User: How does a small helical binder grip a surface where greasy, flexible methionines lie among polar side chains and exposed loop backbone? The target is the copper chaperone PCu(A)C from Oceanospirillales, possibly just one domain of it.

Target: MRLHRFILTLLCGLSLSATVSASEELIISEGWVRVTPPGATNSAAYMTITNRSDTPLTLVAARTSTASMTQLHQSKMEMGMMKMEQQAEGIKLAAQSTLELKPGGYHVMLMGVTSPLNEGDQVMLVLEFSDGALRELLLPVLSQSPGQLPAATMTH

Starting minibinder: MNKELEKIRDEFFEEMGMFMFQFKKHEHYPEMMKIMEKFFKRFEEAAERGDIEAMRKIFERMQKEMEKLYRKYGQ

Advisor: It has to cover the greasy parts while finding partners for the polar groups it buries. All structures and binding outcomes here are computed, and none is measured. Each mutant is built on the best design so far, the incumbent, and compared with it.

User: Does K7L+Q22M+Y70S make the binder less effective?

Advisor: Yes, far less effective, by prediction. In the starting design, binder Q22 on helix 1 hydrogen-bonds to the target's G39 and T41, Y70 on helix 3 lies against the same loop, and K7 grazes target S145. The mutant has no reliable modelled placement. Weakening both holds on that loop may be the cause, but no substitution is isolated.

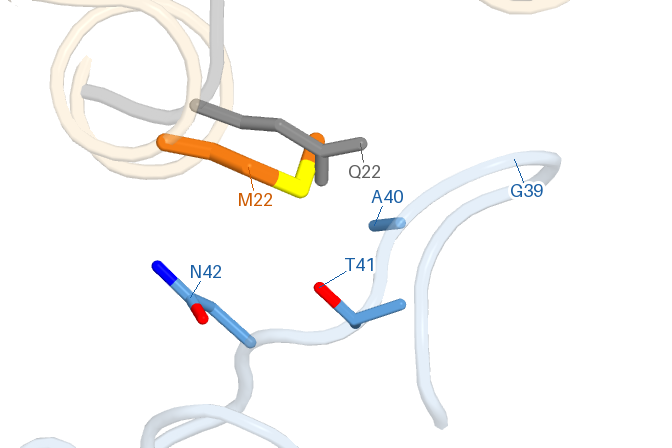
Q22M beside target G39, A40, T41 and N42, with the old side chain gray, the new one orange and target residues blue. The close-ups each come from a single predicted structure, whose polar contacts are dashed; the description keeps to bonds found in a majority of the models.

User: Does the K7L+M18L+E67V variant hold the target more tightly?

Advisor: Seemingly yes; it is predicted to improve and becomes the incumbent. On helix 1, L18 keeps methionine's contacts with target M84 and M109 but drops N42 and S43. L7 only brushes target Q148, and V67 on helix 3 has no lasting contact. A less flexible leucine may suit the methionine patch, though the three substitutions share the credit.

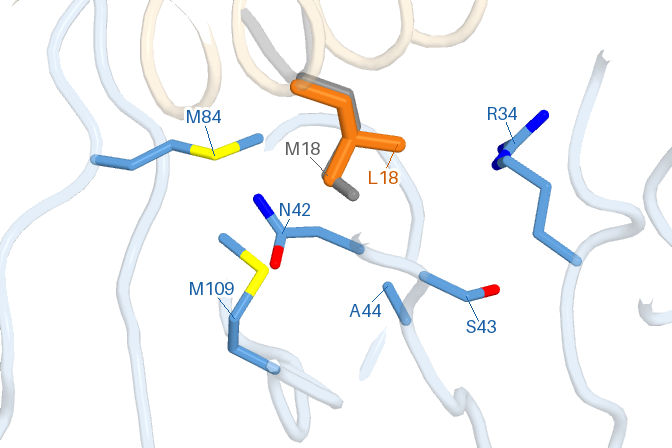
M18L among target N42, S43, M84 and M109.

User: Rate E11D as a modification to binding.

Advisor: Beneficial, the prediction says, and it is carried forward. This helix 1 acid keeps its salt bridge to target R34, leaves P103, and gains hydrogen bonds to S145, including its backbone, and Q148. Being one carbon shorter probably places the carboxylate where it can serve both the arginine and that loop.

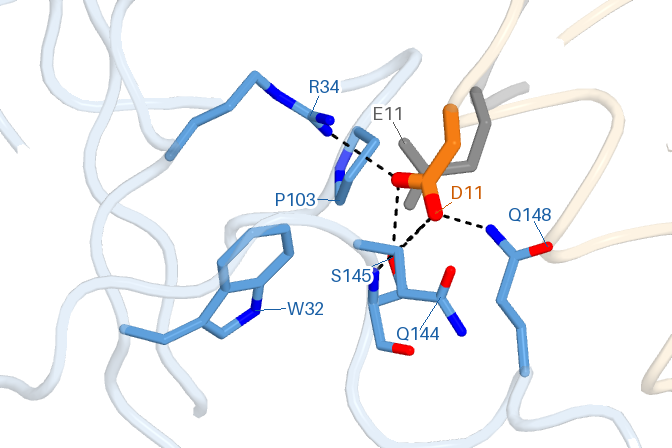
E11D with target R34, P103, S145 and Q148.

User: I'm worried E14Y+R56T might wreck binding. Should I be?

Advisor: Yes, binding is predicted to worsen sharply. Binder E14 on helix 1 hydrogen-bonds to target Y46, S75, H107 and the G104 backbone. Tyrosine trades these for S43 and the V35 backbone, while T56 on helix 3 loses arginine's bond to target Q148. The ring probably cannot replace the carboxylate, though either loss could matter.

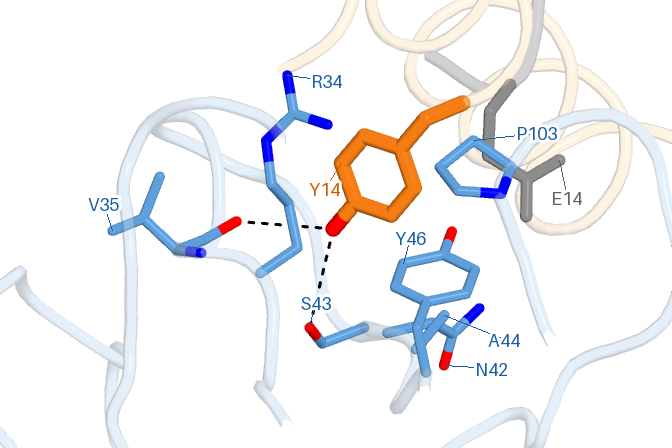
E14Y near target R34, V35, S43 and Y46.

User: I'm thinking about F13L+Q22A+E60K. Worth it?

Advisor: Not for binding; little change is expected, so the incumbent stays. On helix 1, L13 meets target M77 and M82 as phenylalanine does, while position 60 on helix 3 stays off the target. A22 gives up glutamine's hydrogen bonds to target G39 and T41, which suggests they are dispensable, unless other changes compensate.

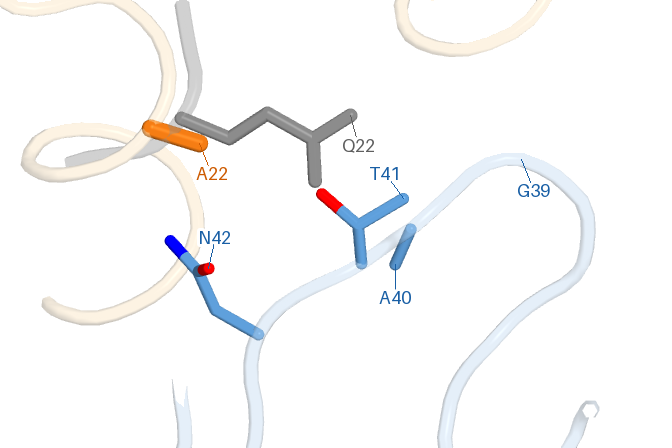
Q22A beside target G39, A40, T41 and N42.

User: Does D11N+E15D render the binder less effective?

Advisor: Yes, the predicted loss is large. Binder N11 has only a hydrogen bond to target R34, losing the salt bridge and the bonds to S145 and Q148. On the same helix, D15 still pairs with R34 but no longer rests against it. Lost charge and shorter reach are both plausible causes.

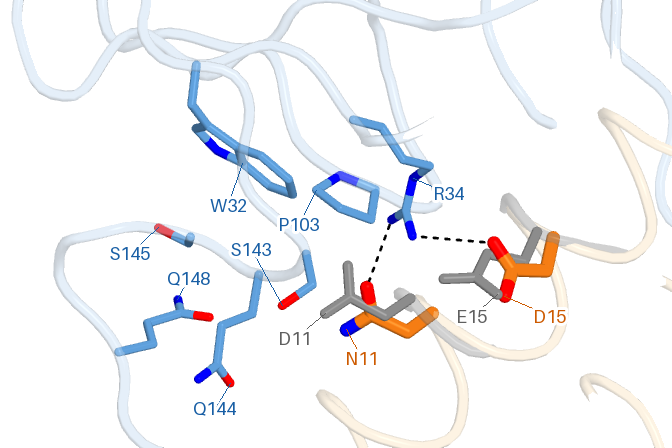
D11N and E15D with target R34, S145 and Q148.

User: Does I8L+F40I grip more tightly?

Advisor: Seemingly not; the modelled grip stays similar, and neither substitution is kept. L8 on helix 1 touches target Q148 just as isoleucine does. On helix 2, binder position 40 moves from target M77 to M81, apparently an even exchange of one greasy contact for another.

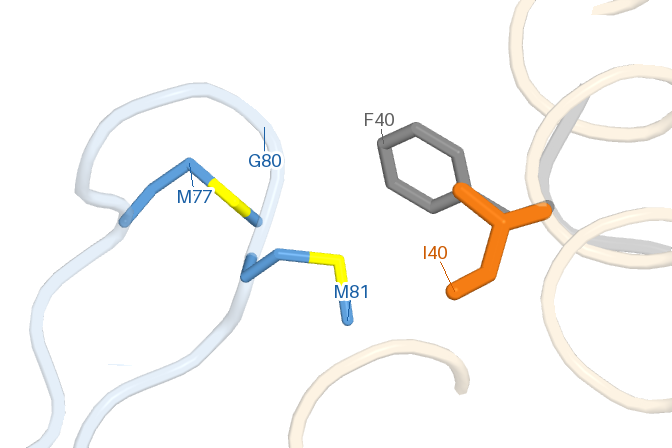
F40I near target M77, G80 and M81.

User: How would you rate F13L by itself?

Advisor: Most likely neutral for predicted binding, so the incumbent keeps F13. Either side chain lies against target M77 and M82, suggesting that this spot takes hydrophobic cover without needing an aromatic ring.

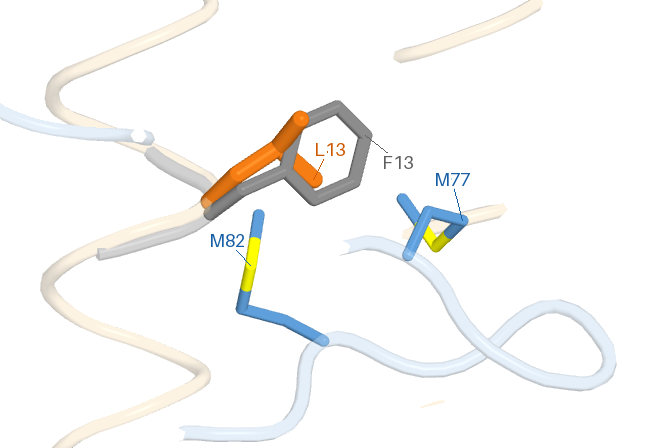
F13L against target M77 and M82.

User: Should I worry that M33E+F40I might wreck binding?

Advisor: No, it is predicted to enhance binding, and this is the new incumbent. Binder I40 again moves from target M77 to M81, and E33, also on helix 2, skims target M81 and K83 where methionine had no stable contact. Binder M16 now meets target M81, and V67 meets P38. Since F40I brings no gain alongside I8L, M33E may be helping, perhaps through attraction to the lysine, but it is never tested alone.

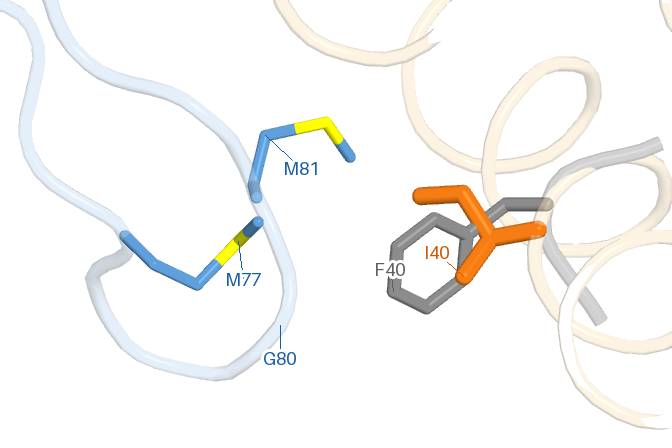
F40I with target M77, G80 and M81.

User: Would G17H be worth making?

Advisor: Probably not; binding is predicted to fall steeply. Binder G17 on helix 1 lightly touches target M82 and M84. Histidine presses on both and hydrogen-bonds to S75, but binder E14 and L18 lose M84, and M16 loses M81. Glycine's lack of a side chain probably lets the helix sit close.

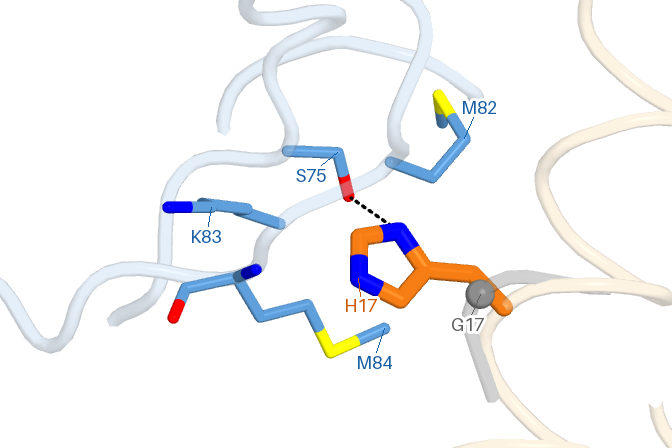
G17H among target S75, M82 and M84.

User: Does L18Y leave the binder less effective?

Advisor: Yes, much less, as modelled. Tyrosine keeps target M84 and M109, leaves S43, reaches R34 and A44, and hydrogen-bonds to Y46. Meanwhile binder D11 loses its snug contact with target S145, and E15 with R34. The ring seems to crowd the neighbouring polar interactions, costing more than it adds.

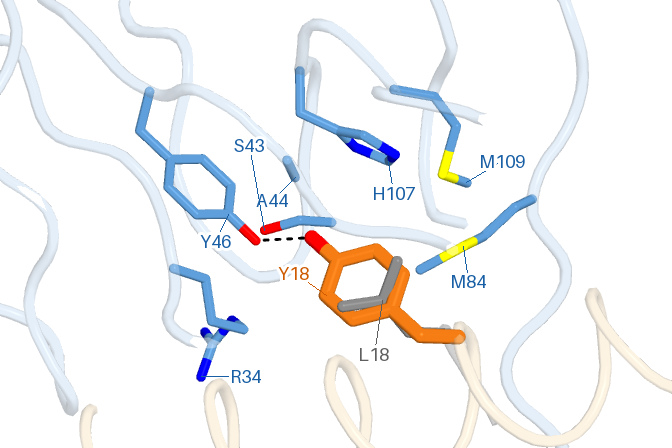
L18Y among target R34, A44, Y46, M84 and M109.

User: Does the L7Q+E33V+Y70H variant hold on more tightly?

Advisor: Seemingly not; its predicted grip loosens. Binder Q7 keeps target G147 and Q148 and adds a backbone hydrogen bond, while V33 loses the faint contact with K83. H70 shifts from target P37 to P38 and bonds to the G39 backbone. Binder Q22 and R56 lose bonds to target T41 and Q148, so the new bonds may not cover the losses. No single culprit emerges.

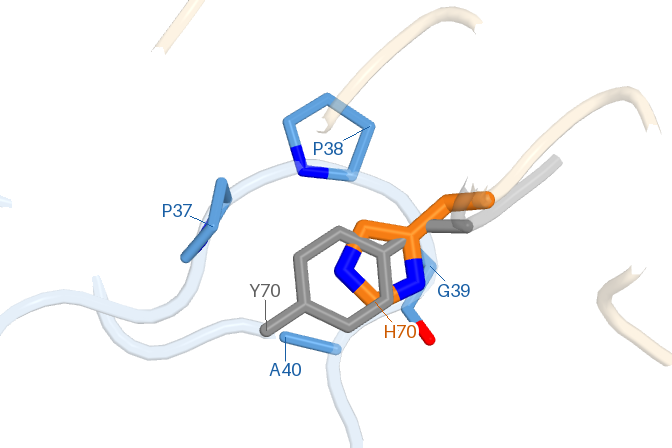
Y70H along target P37, P38, G39 and A40.

User: Rate L18S+E33R+I40F.

Advisor: Very harmful, most likely, going by the prediction. Binder S18 merely grazes target N42 and M84, leaving M109, and E15 loses its salt bridge to R34. Binder R33 leans on target M81, and F40 returns to M77. Serine probably underfills the methionine patch, although this mutant also removes the pair of substitutions that last helped.

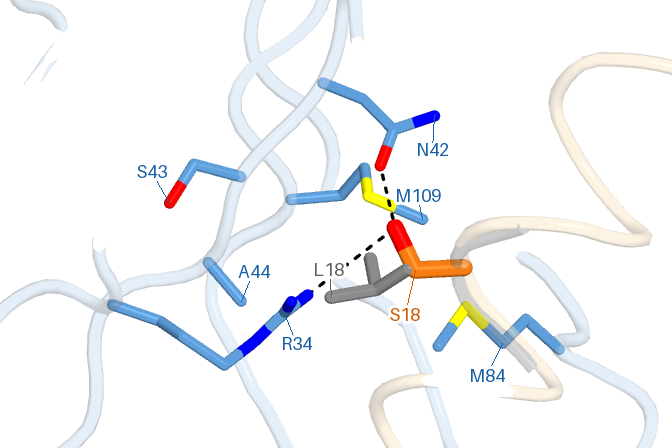
L18S near target N42, S43, M84 and M109.

User: I'm worried about D11S+Q22K+R56H. Should I be?

Advisor: Yes, predicted binding is far worse, and the model finds no convincing way to seat the binder. In the incumbent, D11 ties together target R34, S145 and Q148, Q22 bonds to the G39–T41 stretch, and R56 bonds to Q148. Losing the aspartate is a reasonable suspect, but all three anchors change at once.

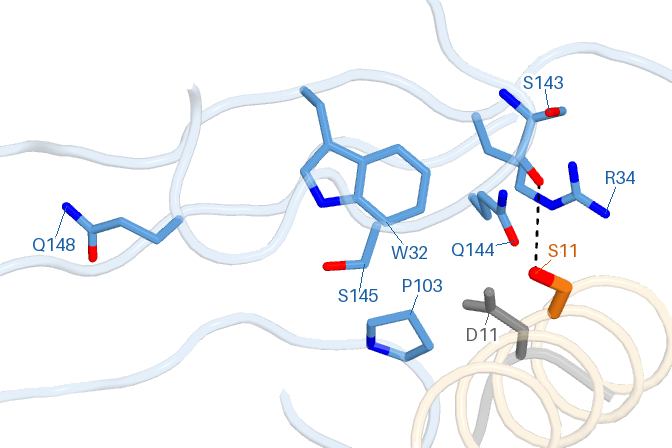
D11S with target R34, Q144, S145 and Q148.

User: I'm considering E14L+Y70W. Worth it?

Advisor: Probably not; a large drop in binding is predicted. Binder L14 touches target R34 and P103 but cannot make glutamate's hydrogen bonds to Y46, S75 and G104. W70 retains only target G39, losing P37 and A40, and the whole binder shifts. The lost polar anchor may explain this, with the larger ring possibly contributing.

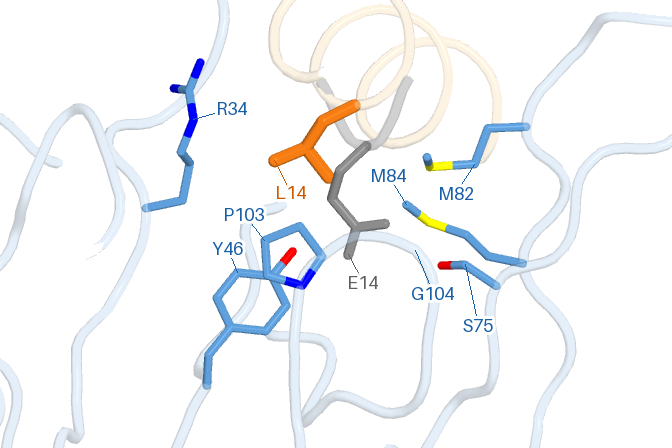
E14L among target R34, Y46, S75, P103 and G104.

User: Does L18F+F21Y render the binder less effective?

Advisor: Yes, far less effective in the model. Binder F18 spreads onto target R34, A44 and H107, while Y21, a turn along helix 1, keeps H73, M109 and M111 and adds M84. Yet binder D11 loses its salt bridge to target R34. The resemblance to L18Y suggests crowding by a ring at 18, though F21Y is not cleared.

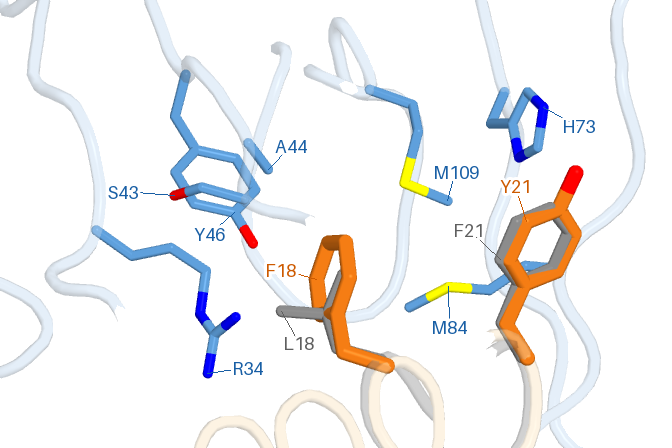
L18F and F21Y with target R34, H73, M84 and M109.

User: Does I8Q+Y29L cling more tightly?

Advisor: Seemingly not; the computed grip loosens greatly. Binder I8 and Y29, on helices 1 and 2, only brush target Q148 and K83, and their replacements make no lasting contact. The binder shifts, and D11 loses a hydrogen bond to target S145. Such light contacts do not explain the loss; the binder's own core may be disturbed.

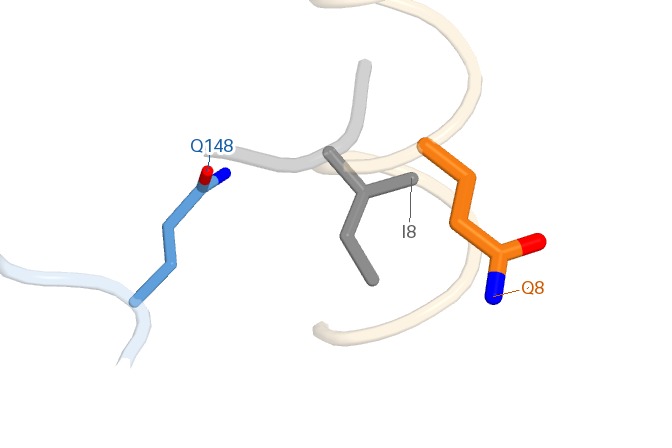
I8Q near target Q148.

User: How does D10N rate?

Advisor: Neutral, most likely, with predicted binding about level, so D10 stays. Both side chains rest on target P103 from helix 1. That contact apparently needs no charge, and asparagine is nearly the same shape.

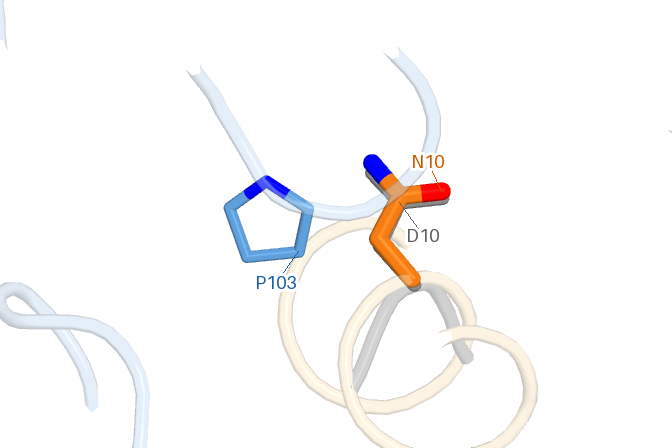
D10N beside target P103.

User: Might E14Q+G17D+M20E wreck binding?

Advisor: Yes, it is predicted to become much worse. Binder Q14 stays near target Y46 and P103 but loses glutamate's hydrogen bonds. D17 takes over the bond to target S75 and presses on M82 and M84, while E20, also on helix 1, swaps a faint contact with M81 for one with M82. Binder D11 loses its salt bridge too. Neutralising position 14 and filling the space at 17 could each be costly.

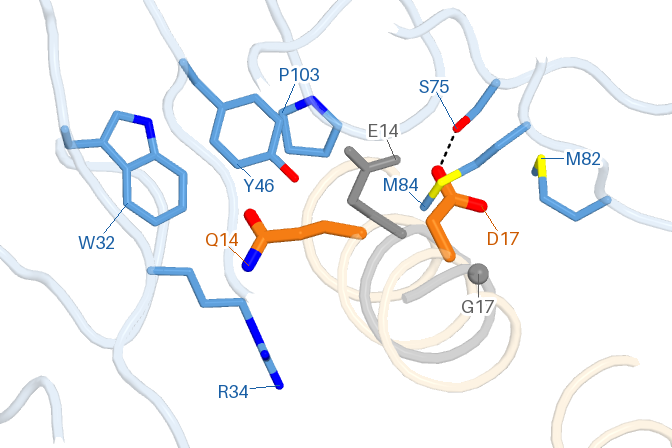
E14Q and G17D with target Y46, S75, M82, M84 and P103.

User: Which design comes out best?

Advisor: The incumbent carrying K7L+E11D+M18L+M33E+F40I+E67V. It is predicted to bind far better than the start, with a confidently modelled interface.

Final minibinder: MNKELELIRDDFFEEMGLFMFQFKKHEHYPEMEKIMEKFIKRFEEAAERGDIEAMRKIFERMQKEMVKLYRKYGQ

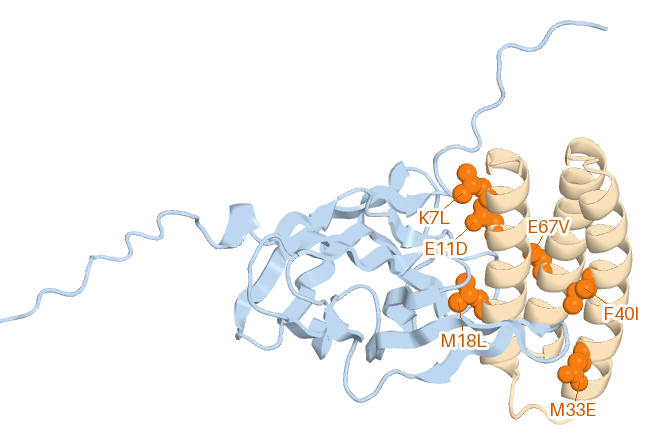
The final complex, with the target pale blue, the binder pale orange and side chains that differ from the start as orange spheres.

User: What does this target want from a binder?

Advisor: The predictions favor an interface carried by helix 1, with precisely placed acids beside moderately sized hydrophobic groups. Aspartate at binder position 11 links target R34 to S145 and Q148, and is the one gain traced to a single substitution. Glutamate at 14 bonds to target Y46, S75 and G104, and glutamate at 15 also pairs with R34. Every mutant that gives up these acids or shortens E15 fares much worse, though always with other substitutions present.

Against the target's methionines, the predictions favor glycine at binder position 17, leucine at 18, phenylalanine at 21, and either phenylalanine or leucine at 13. At the edges, the best design pairs E33 with I40 near target M81 and keeps Y70 on the target's P37–A40 loop. Binder position 10 accepts asparagine, and 22 appears to accept alanine.

The predictions argue against bulk at 17, a ring or a tiny polar residue at 18, and replacing I8 and Y29 together with glutamine and leucine. Above all, they disfavor extra contacts gained at the expense of the polar network around target R34.